The target is phosphoribosyl-ATP pyrophosphatase from a Rhodospirillaceae bacterium.

Target sequence: MKHRLDELFDTIREKKSANPKISYTAKLLKSGTGTIAQKVGEEAVETIIEAVSGRQKQLVNESVDLLYHLMVLWVDSDIKLQNIWDEIDRRASKSGIEEKANRGEKKL

Starting nanobody, numbered sequentially along the chain: QVQLQESGGGLVQPGGSLRLSCAASGSGLKKYTFGWYRQPPGKQREWVATIDSDGDTDYADSVKGRFAISRDNAKNTVYLQMNDLKPEDTAVYYCNAIYSLLTSWGQGTQVTVSS

Backbone model:
């Protein structure tokens, strides 16, 4: 069974060929990298505002919008979701290897 | 969540004019793209016009030059000015609002153009 984030990513990719006159995602994907990146920045700021204001439900909403727009940016840049997971795994594995090699002297 | 309510429909003669209103409520309304769609009798719903958060507009070819979409962010209202109405414009008109994964629809308002 696919993770919900994998399903979201696939849905966004499918919208590349959808009608931009009626699909928000399709229009965003045709608008260019600069516009997409601006939306990521805007949602990041809104997420911060809700977090520091303590508005938990609104923070969830803005977090979903931030994740969505970041995934649109990945699709626009021809990044696959697996590329993101692989980089996370690489960093987690390297940290584990380094910690074992540095046993006895904790610098990290 | 955005909630939408259309108004301003009615019966009008060919060549006449109507202005539809779409009252929006909810949070974050300024970031939404709003649109007007219509469903003619016995047909599927079709796109009419769109206005994005920057105020940029787009129109279906069948209504260009006759219809104008606008938004008033202070009143949270979207308008569709319809001029030079034709019998083919007879439909239920719907307002929608879209942003990210969110799509909201109004309940519709009937426009009938009949001589």
């Amino acid at each position: 069974m696919k993770h919900r984030l994998d399903e979201l990513f696939d849905t966004i990719r499918e919208k590349k060929s959808a009608n931009p006159k009626i699909s928000y995602t399709a229009k965003l994907l045709k608008s260019g990298t600069g516009t997409i990146a601006q939306k990521v920045g805007e949602e990041a700021v809104e997420t911060i505002i809700e977090a520091v204001s303590g508005r938990q439900k609104q923070l969830v909403n803005e977090s979903v919008d931030l994740l969505y727009h970041l995934m649109v940016l990945w699709v626009d840049s021809d990044i696959k979701l697996q590329n993101i997971w692989d980089e996370i795994d690489r960093r987690a594995s390297k940290s584990g290897i380094e910690e074992k090699a540095n046993r006895g002297e904790k610098k990290l | 969540q955005v909630q939408l309510q259309e108004s301003g429909g009615g019966l009008v003669q060919p060549g006449g004019s109507l202005r539809l209103s779409c009252a929006a409520s909810g949070s974050g309304l300024k970031k939404y793209t709003f649109g007007w769609y219509r469903q003619p009798p016995g047909k599927q719903r079709e796109w009419v016009a769109t206005i994005d958060s920057d105020g940029d507009t787009d129109y279906a070819d069948s209504v260009k030059g006759r219809f104008a979409i606008s938004r008033d962010n202070a009143k949270n209202t979207v308008y569709l000015q319809m001029n030079d109405l034709k019998p083919e414009d007879t439909a239920v008109y719907y307002c929608n609002a879209i942003y990210s994964l969110l799509t909201s629809w109004g309940q519709g308002t009937q426009v009938t153009v009949s001589s």

Every structure and outcome here is computed by a prediction model, and none has been measured.

## Step 1: Ile98 and Ser100

The mutations p.Ile98Leu and p.Ser100Tyr alter the binder's CDR3 loop. Ile98 rests against target Tyr24, while Ser100 hydrogen-bonds to target Asp65 and touches Tyr68. Predicted binding is far worse than that of the reference, which for now is the starting nanobody. The model cannot place the variant reliably. The tyrosine may crowd a spot that accommodated serine, though the two mutations cannot be separated.

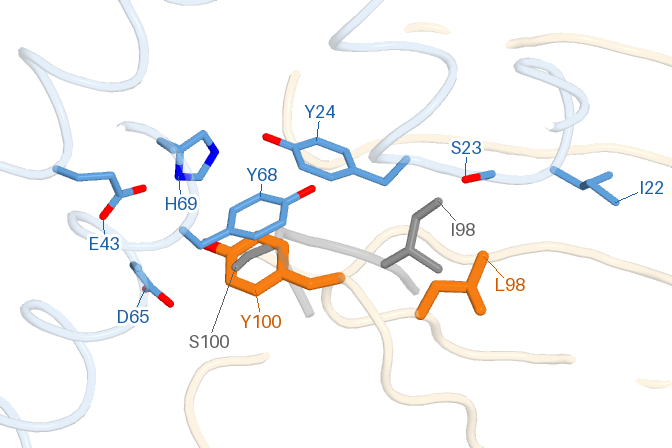
The mutations p.Ser100Tyr and p.Ile98Leu near target Tyr24, Asp65 and Tyr68, with old side chains gray, new ones orange and target residues blue. Here and below, any dashes link polar atoms that lie close in one sampled model; the description keeps to bonds found in a majority of the models.

## Step 2: Thr50 and Tyr99

Next come p.Thr50Tyr in CDR2 and p.Tyr99Gly in CDR3. Thr50 only grazes target Lys21, whereas Tyr99 lies against target Tyr24, Glu43, Asp65 and His69 and hydrogen-bonds to Glu43. The predicted effect, judged against the reference, is a large reduction in binding. No dependable pose emerges. Glycine removes a well-surrounded ring and loosens the backbone, either of which could be costly.

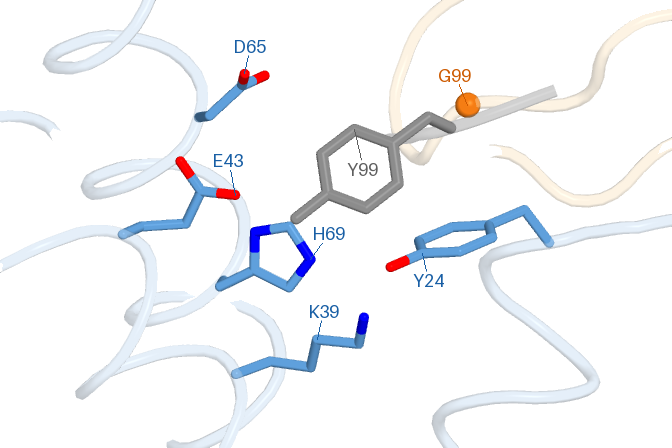
The p.Tyr99Gly variant overlaid on the earlier pose, near target Tyr24, Glu43, Asp65 and His69.

## Step 3: Ile98 and Tyr99

Here p.Ile98Leu accompanies p.Tyr99Arg, replacing two CDR3 residues that both touch target Tyr24. With these mutations, the binder is expected to hold the target more loosely than the reference does. Its placement is uncertain. Arginine complements the nearby acids in charge, but may be a poor substitute for a flat ring.

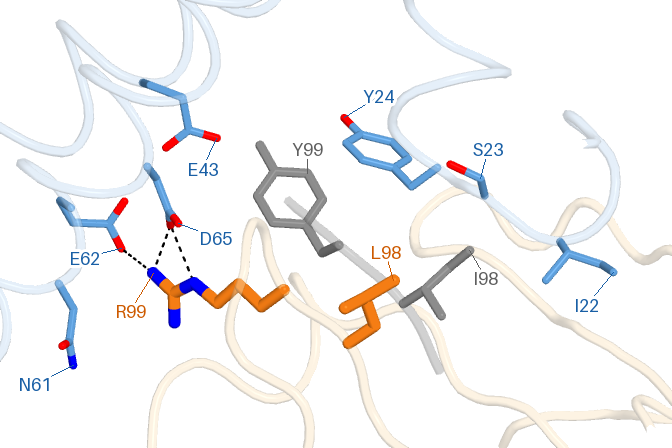
The mutations p.Tyr99Arg and p.Ile98Leu near target Tyr24, Glu43, Glu62 and Asp65.

## Step 4: Asp52 and Ile98

The mutation p.Asp52Leu replaces a CDR2 residue salt-bridged to target Lys27, and p.Ile98Phe enlarges a neighbor of target Tyr24. Per the model, the pair probably lowers affinity relative to the reference. The pose is too doubtful to interpret, but leucine cannot form the salt bridge, and the added ring evidently does not compensate.

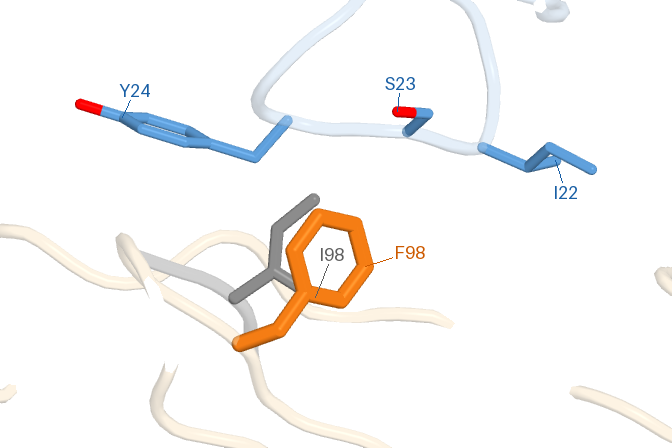
The mutation p.Ile98Phe near target Ile22, Ser23 and Tyr24.

## Step 5: Lys31 and Ser100

This step combines p.Lys31Leu with p.Ser100Tyr. In CDR1, Lys31 forms salt bridges with target Glu46, Glu62 and Asp65, the last also being the hydrogen-bond partner of binder Ser100. The expectation is that binding weakens greatly against the reference. The model settles on no arrangement. Leucine would leave an acidic cluster without its countercharge, although the tyrosine may also contribute.

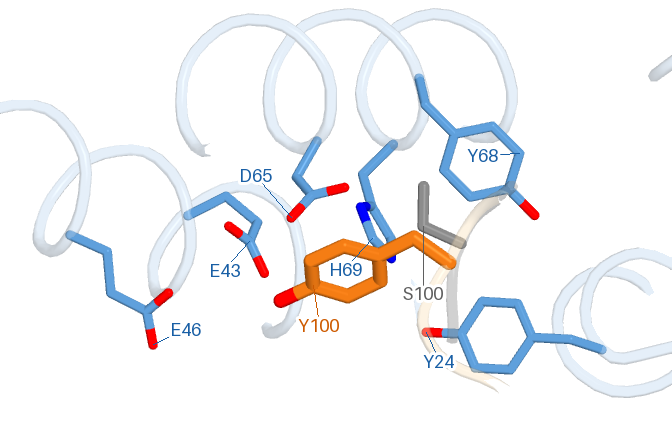
The p.Ser100Tyr variant overlaid on the earlier pose, near target Asp65, Tyr68 and His69.

## Step 6: Tyr99 and Leu101

The mutations p.Tyr99Thr and p.Leu101Ala shrink the CDR3 ring beside target Tyr24 and His69 and the leucine against target Leu8 and Tyr68. The variant is a far weaker predicted hit than the reference. It has no trustworthy pose, plausibly because too little side-chain surface remains to seat the loop.

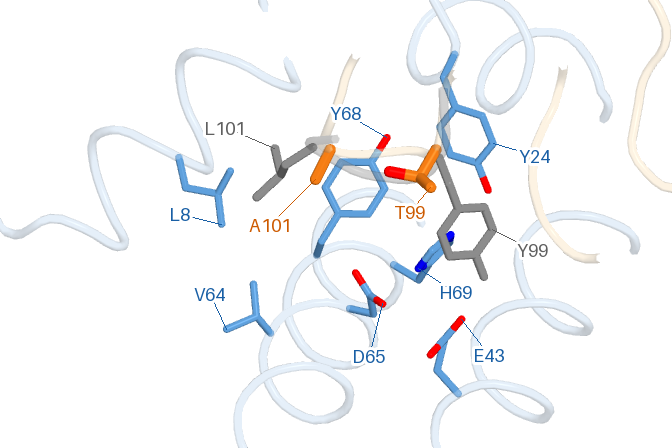
The variant with p.Tyr99Thr and p.Leu101Ala overlaid on the earlier pose, near target Leu8, Tyr24 and Tyr68.

## Step 7: Tyr99 and Ser100

With p.Tyr99Arg and p.Ser100Leu, CDR3 gives up the hydroxyls that bond to target Glu43 and Asp65, respectively. Modelled binding is worse than that of the reference. Again the placement is unreliable, so the loss of the ring and the extra bulk beside it both remain possible causes.

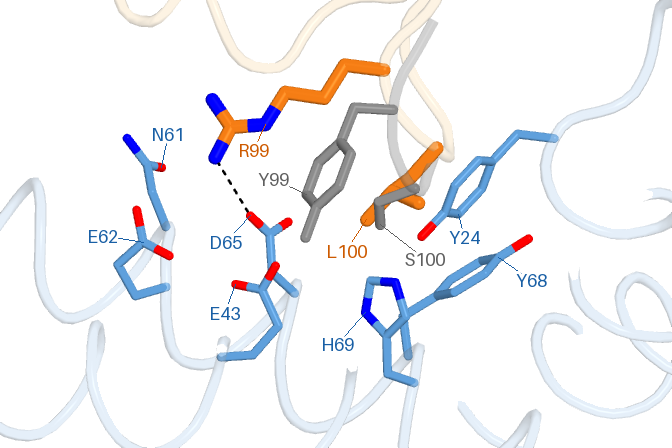
The mutations p.Ser100Leu and p.Tyr99Arg near target Tyr24, Glu43, Asp65 and Tyr68.

## Step 8: Ser100

On its own, p.Ser100Ala removes the CDR3 hydroxyl bonded to target Asp65, beside Tyr68. The computed effect on binding is an improvement, and the variant becomes the reference. Ala100 still touches target Tyr68, while binder Leu101 shifts from target Leu8 to Thr11. A methyl group probably suits this aromatic neighbor, and the serine's hydrogen bond may not have repaid the cost of shedding water.

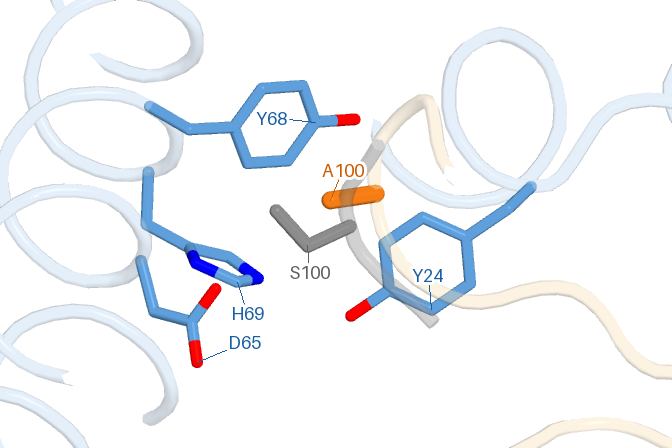
The mutation p.Ser100Ala near target Asp65 and Tyr68.

## Step 9: Thr33 and Ile98

The mutations are p.Thr33Trp in CDR1 and p.Ile98Asp in CDR3. Thr33 merely brushes target Tyr24, on which Ile98 rests. The binder is now predicted to grip the target more tightly, so both mutations enter the reference.

Trp33 spreads over target Ile22, Ser23, Tyr24 and Lys27, and Asp98 hydrogen-bonds to the backbone of target Tyr24. Binder Leu101 also reaches target Lys15 and Thr25. These gains seem to outweigh the loss of the salt bridges from binder Asp52 and Asp58 to target Lys27 and Lys21, though neither mutation can claim sole credit.

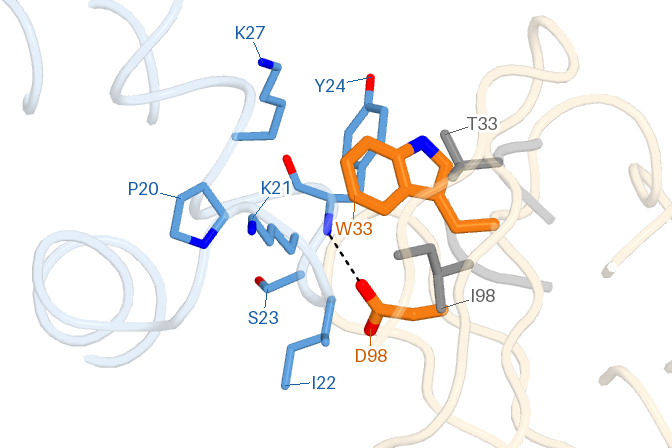
The mutations p.Thr33Trp and p.Ile98Asp near target Ile22, Ser23, Tyr24 and Lys27.

## Step 10: Asp58 and Ala100

Here p.Asp58Glu lengthens a CDR2 residue lying against target Lys21, and p.Ala100Tyr enlarges the one against target Tyr68. According to the model, affinity probably falls far below that of the reference. Glu58 keeps its contact and Tyr100 even hydrogen-bonds to target Asp65, but binder Asp98 loses its backbone bond, and Leu101 leaves target Lys15 and Thr25. The bulky ring may be displacing CDR3.

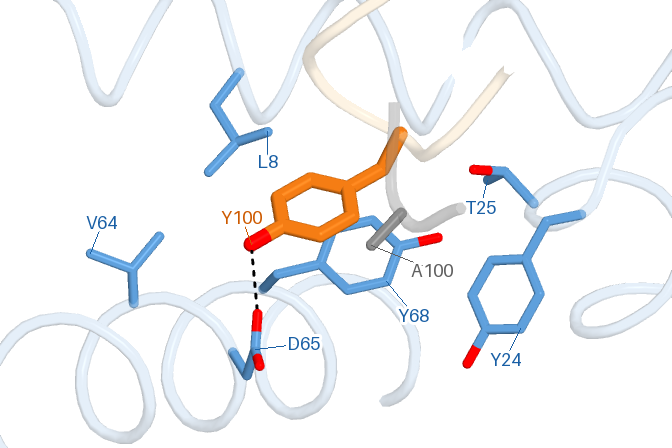
The mutation p.Ala100Tyr near target Tyr24, Asp65 and Tyr68.

## Step 11: Thr50 and Asp58

Both p.Thr50His and p.Asp58Thr lie in CDR2. In the reference, Thr50 hydrogen-bonds to the backbone of target Lys21, which Asp58 also touches. The forecast is that binding weakens sharply. His50 preserves the bond and reaches target Ile22, but Thr58 has no lasting contact, and binder Trp33 slips off Ile22. Crowding by histidine or the loss of an acid near the lysine could be responsible.

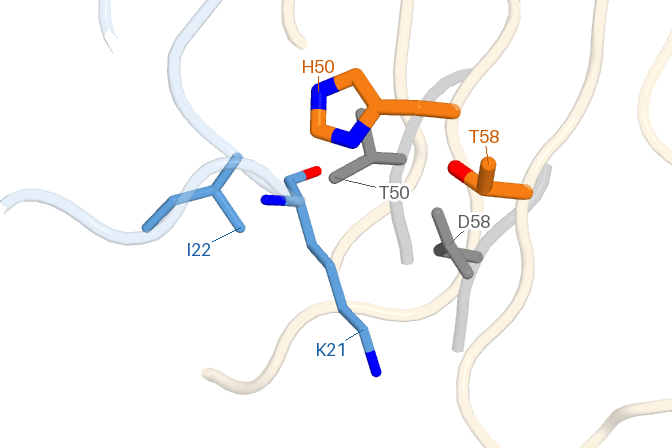
The mutations p.Thr50His and p.Asp58Thr near target Lys21 and Ile22.

## Step 12: Asp58 and Leu101

This step pairs p.Asp58Glu, beside target Lys21, with p.Leu101Trp. Leu101 sits among target Thr11, Ile12, Lys15, Thr25 and Tyr68. The result is a much weaker predicted hit than the reference. Glu58 hardly reaches the lysine, and Trp101 lies against target Leu8, Val64 and Tyr68, perhaps because it cannot fit where leucine sat. A new backbone bond from binder Ala100 to target Thr25 does not offset the changes.

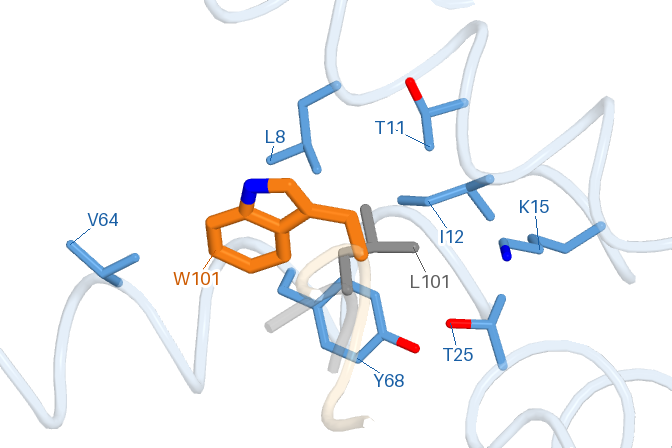
The mutation p.Leu101Trp near target Leu8, Thr11, Val64 and Tyr68.

## Step 13: Trp33 and Tyr99

The mutation p.Trp33Leu trims the CDR1 residue covering target Ile22 to Tyr24 and Lys27. Alongside it, p.Tyr99Phe removes the hydroxyl from the ring against target Tyr24, Asp65 and His69. Predicted binding is better than that of the reference, and both are carried forward.

Leu33 retains target Ser23 and Tyr24, and Phe99 keeps the ring's contacts. Binder Asp52 regains its salt bridge to target Lys27, and framework Tyr37 returns to target Ile22. Leucine may leave them more room, while the hydroxyl, already without its bond to target Glu43, appears dispensable.

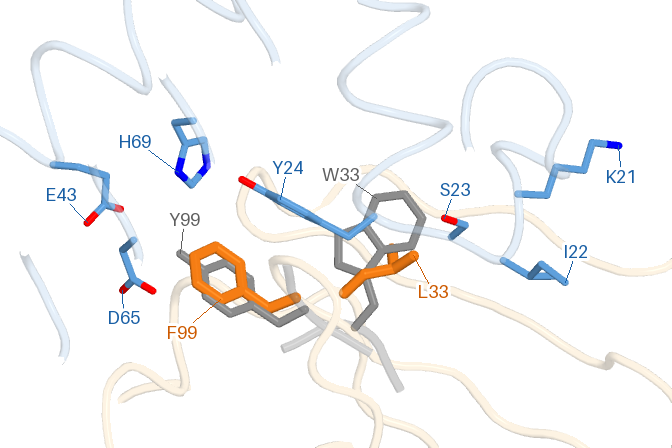
The mutations p.Trp33Leu and p.Tyr99Phe near target Ser23, Tyr24, Asp65 and His69.

## Step 14: Leu33

The single mutation p.Leu33Gly removes the CDR1 side chain against target Ser23 and Tyr24. Its modelled effect, judged against the reference, is a steep reduction in binding. Gly33 makes no persistent contact, and binder Asp52 fits less closely against target Lys27. With nothing else mutated, this suggests that a side chain is needed to fill the space.

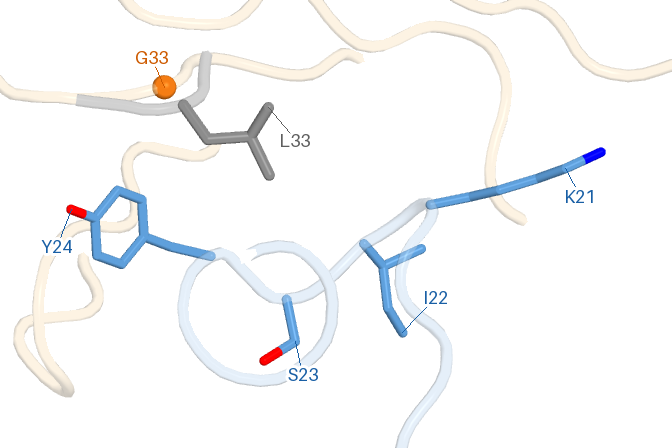
The mutation p.Leu33Gly near target Ile22, Ser23 and Tyr24.

## Step 15: Leu33 and Phe99

Next are p.Leu33Lys, facing target Ser23 and Tyr24, and p.Phe99Leu, facing target Tyr24, Asp65 and His69. The variant is expected to bind far more loosely than the reference. Both new side chains touch only target Tyr24, and Lys33 brings a positive charge close to target Lys27. Repulsion and the loss of the ring's broad face probably both count.

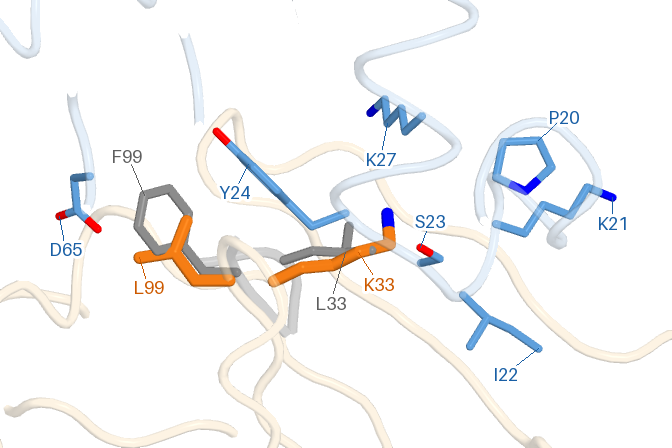
The mutations p.Leu33Lys and p.Phe99Leu near target Tyr24, Lys27 and Asp65.

## Step 16: Leu33 and Leu101

The mutations p.Leu33Phe and p.Leu101Val replace one leucine against target Ser23 and Tyr24 and another against target Thr11, Lys15 and Tyr68. Per the model, they probably lower affinity greatly relative to the reference. Phe33 extends to target Lys27, from which binder Asp52 eases away. Val101 touches target Leu8 and Thr11 but misses Tyr68. Since the larger tryptophan was tolerated at position 33, the short, branched valine is the likelier cause.

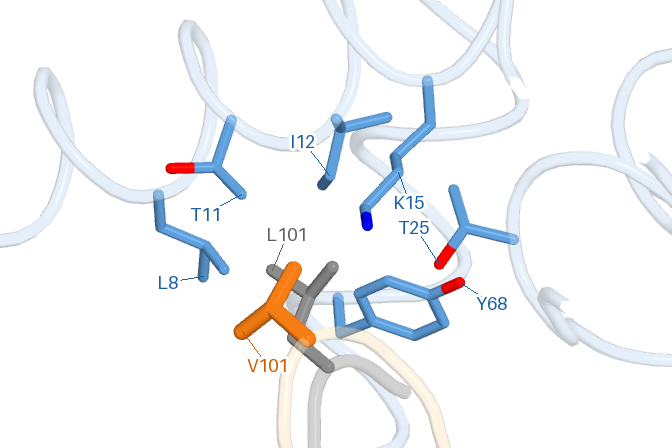
The mutation p.Leu101Val near target Leu8, Thr11, Lys15 and Tyr68.

## Step 17: Leu101 and Thr103

Here p.Leu101Asn and p.Thr103Asn put amides into CDR3. Leu101 touches target Thr11, Lys15 and Tyr68, while Thr103 has no stable partner. The expectation is that the pair strengthens binding, and it joins the reference. Asn101 lies against target Leu8 and Tyr68, and Asn103 also stays clear of the target. Asparagine resembles leucine in shape, which may preserve the fit, but the contacts do not explain the gain.

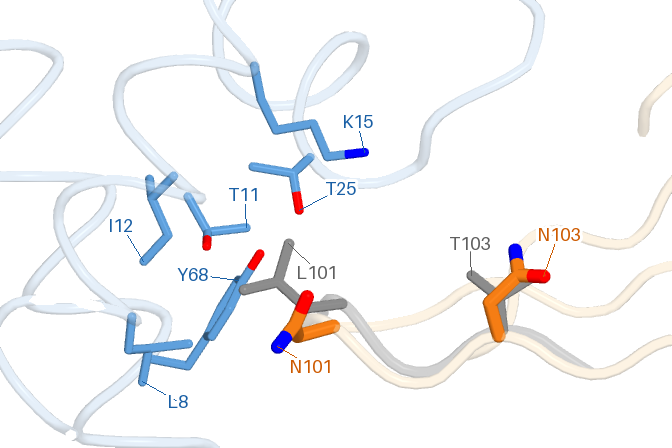
The mutations p.Leu101Asn and p.Thr103Asn, shown with target Leu8, Thr11 and Tyr68.

## Step 18: Lys31 and Thr50

This step joins p.Lys31Arg with p.Thr50Glu. Lys31 now forms salt bridges with target Glu43, Glu46, Glu62 and Asp65, and Thr50 bonds to the backbone of target Lys21. The variant is a far weaker computed hit than the reference. Arg31 keeps the bridges, while Glu50 trades the backbone bond for a bridge to target Lys27, and binder Leu33 leaves target Ser23. The trade may be unfavorable, since exposed ion pairs often add little, but arginine's bulk could also matter.

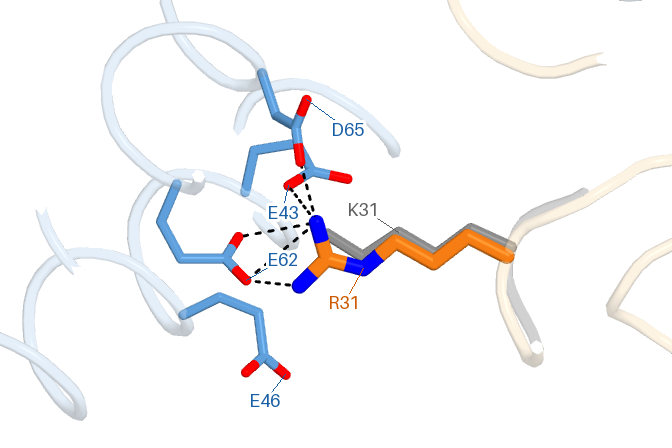
The mutation p.Lys31Arg near target Glu43, Glu46, Glu62 and Asp65.

## Step 19: Asp58 and Phe99

The mutation p.Asp58Asn neutralizes the CDR2 residue against target Lys21, and p.Phe99Arg replaces the ring against target Tyr24, Asp65 and His69. Predicted binding is far worse than that of the reference. Asn58 keeps its contact. Arg99 still touches target Tyr24 and forms salt bridges with Glu43 and Asp65, but loses His69, while binder Lys31 gives up target Asp65. The arginine may be competing for an acid that already had a partner.

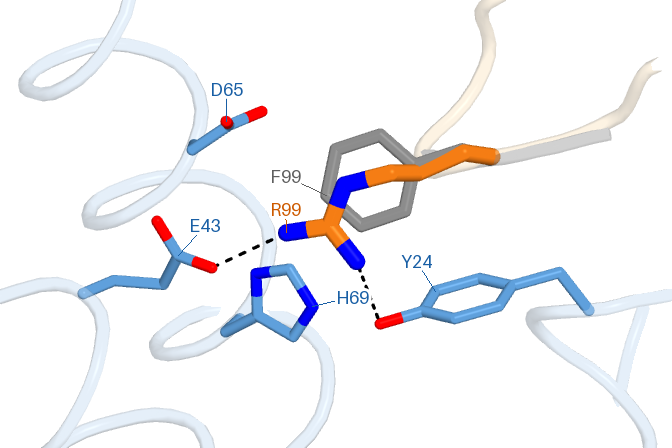
The mutation p.Phe99Arg near target Tyr24, Glu43, Asp65 and His69.

## The resulting design

The best design is the reference from step 17, with a confidently modelled interface and far better predicted binding than the start. It carries p.Thr33Leu, p.Ile98Asp, p.Tyr99Phe, p.Ser100Ala, p.Leu101Asn and p.Thr103Asn.

Final sequence: QVQLQESGGGLVQPGGSLRLSCAASGSGLKKYLFGWYRQPPGKQREWVATIDSDGDTDYADSVKGRFAISRDNAKNTVYLQMNDLKPEDTAVYYCNADFANLNSWGQGTQVTVSS

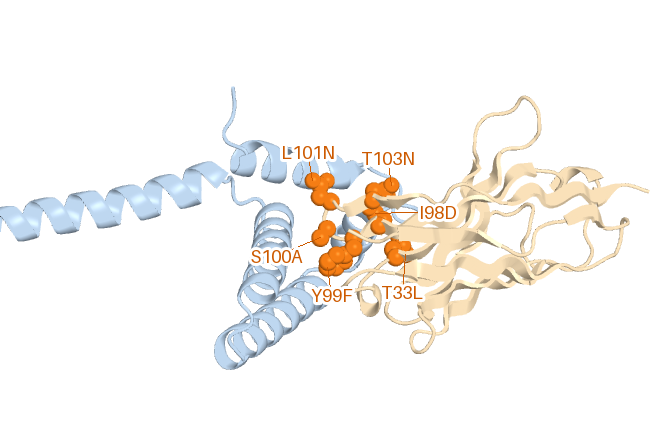
The final complex, with the target pale blue, the binder pale orange and side chains that differ from the start as orange spheres.

Along the target's helices, the predictions favor lysine at binder position 31, facing the acidic cluster of Glu43, Glu46, Glu62 and Asp65, and an aromatic ring at 99, against target Tyr24 and His69. Beside target Tyr68, they favor a small nonpolar residue at 100 and a medium-sized one, asparagine or leucine, at 101.

Around target Lys21 to Lys27, they favor a substantial hydrophobic side chain at binder position 33, with Asp98 and Thr50 bonding to the target's backbone. Binder Asp52 and Asp58 meet the target's lysines, and framework Tyr37 and Trp47 cover target Ile22.

The predictions disfavor emptying position 33 or making it positive, removing the ring at 99, enlarging 100, and giving up backbone hydrogen bonds for other polar contacts. Only alanine at 100 and glycine at 33 are tested alone, so the other preferences are inferred from paired mutations or from contacts.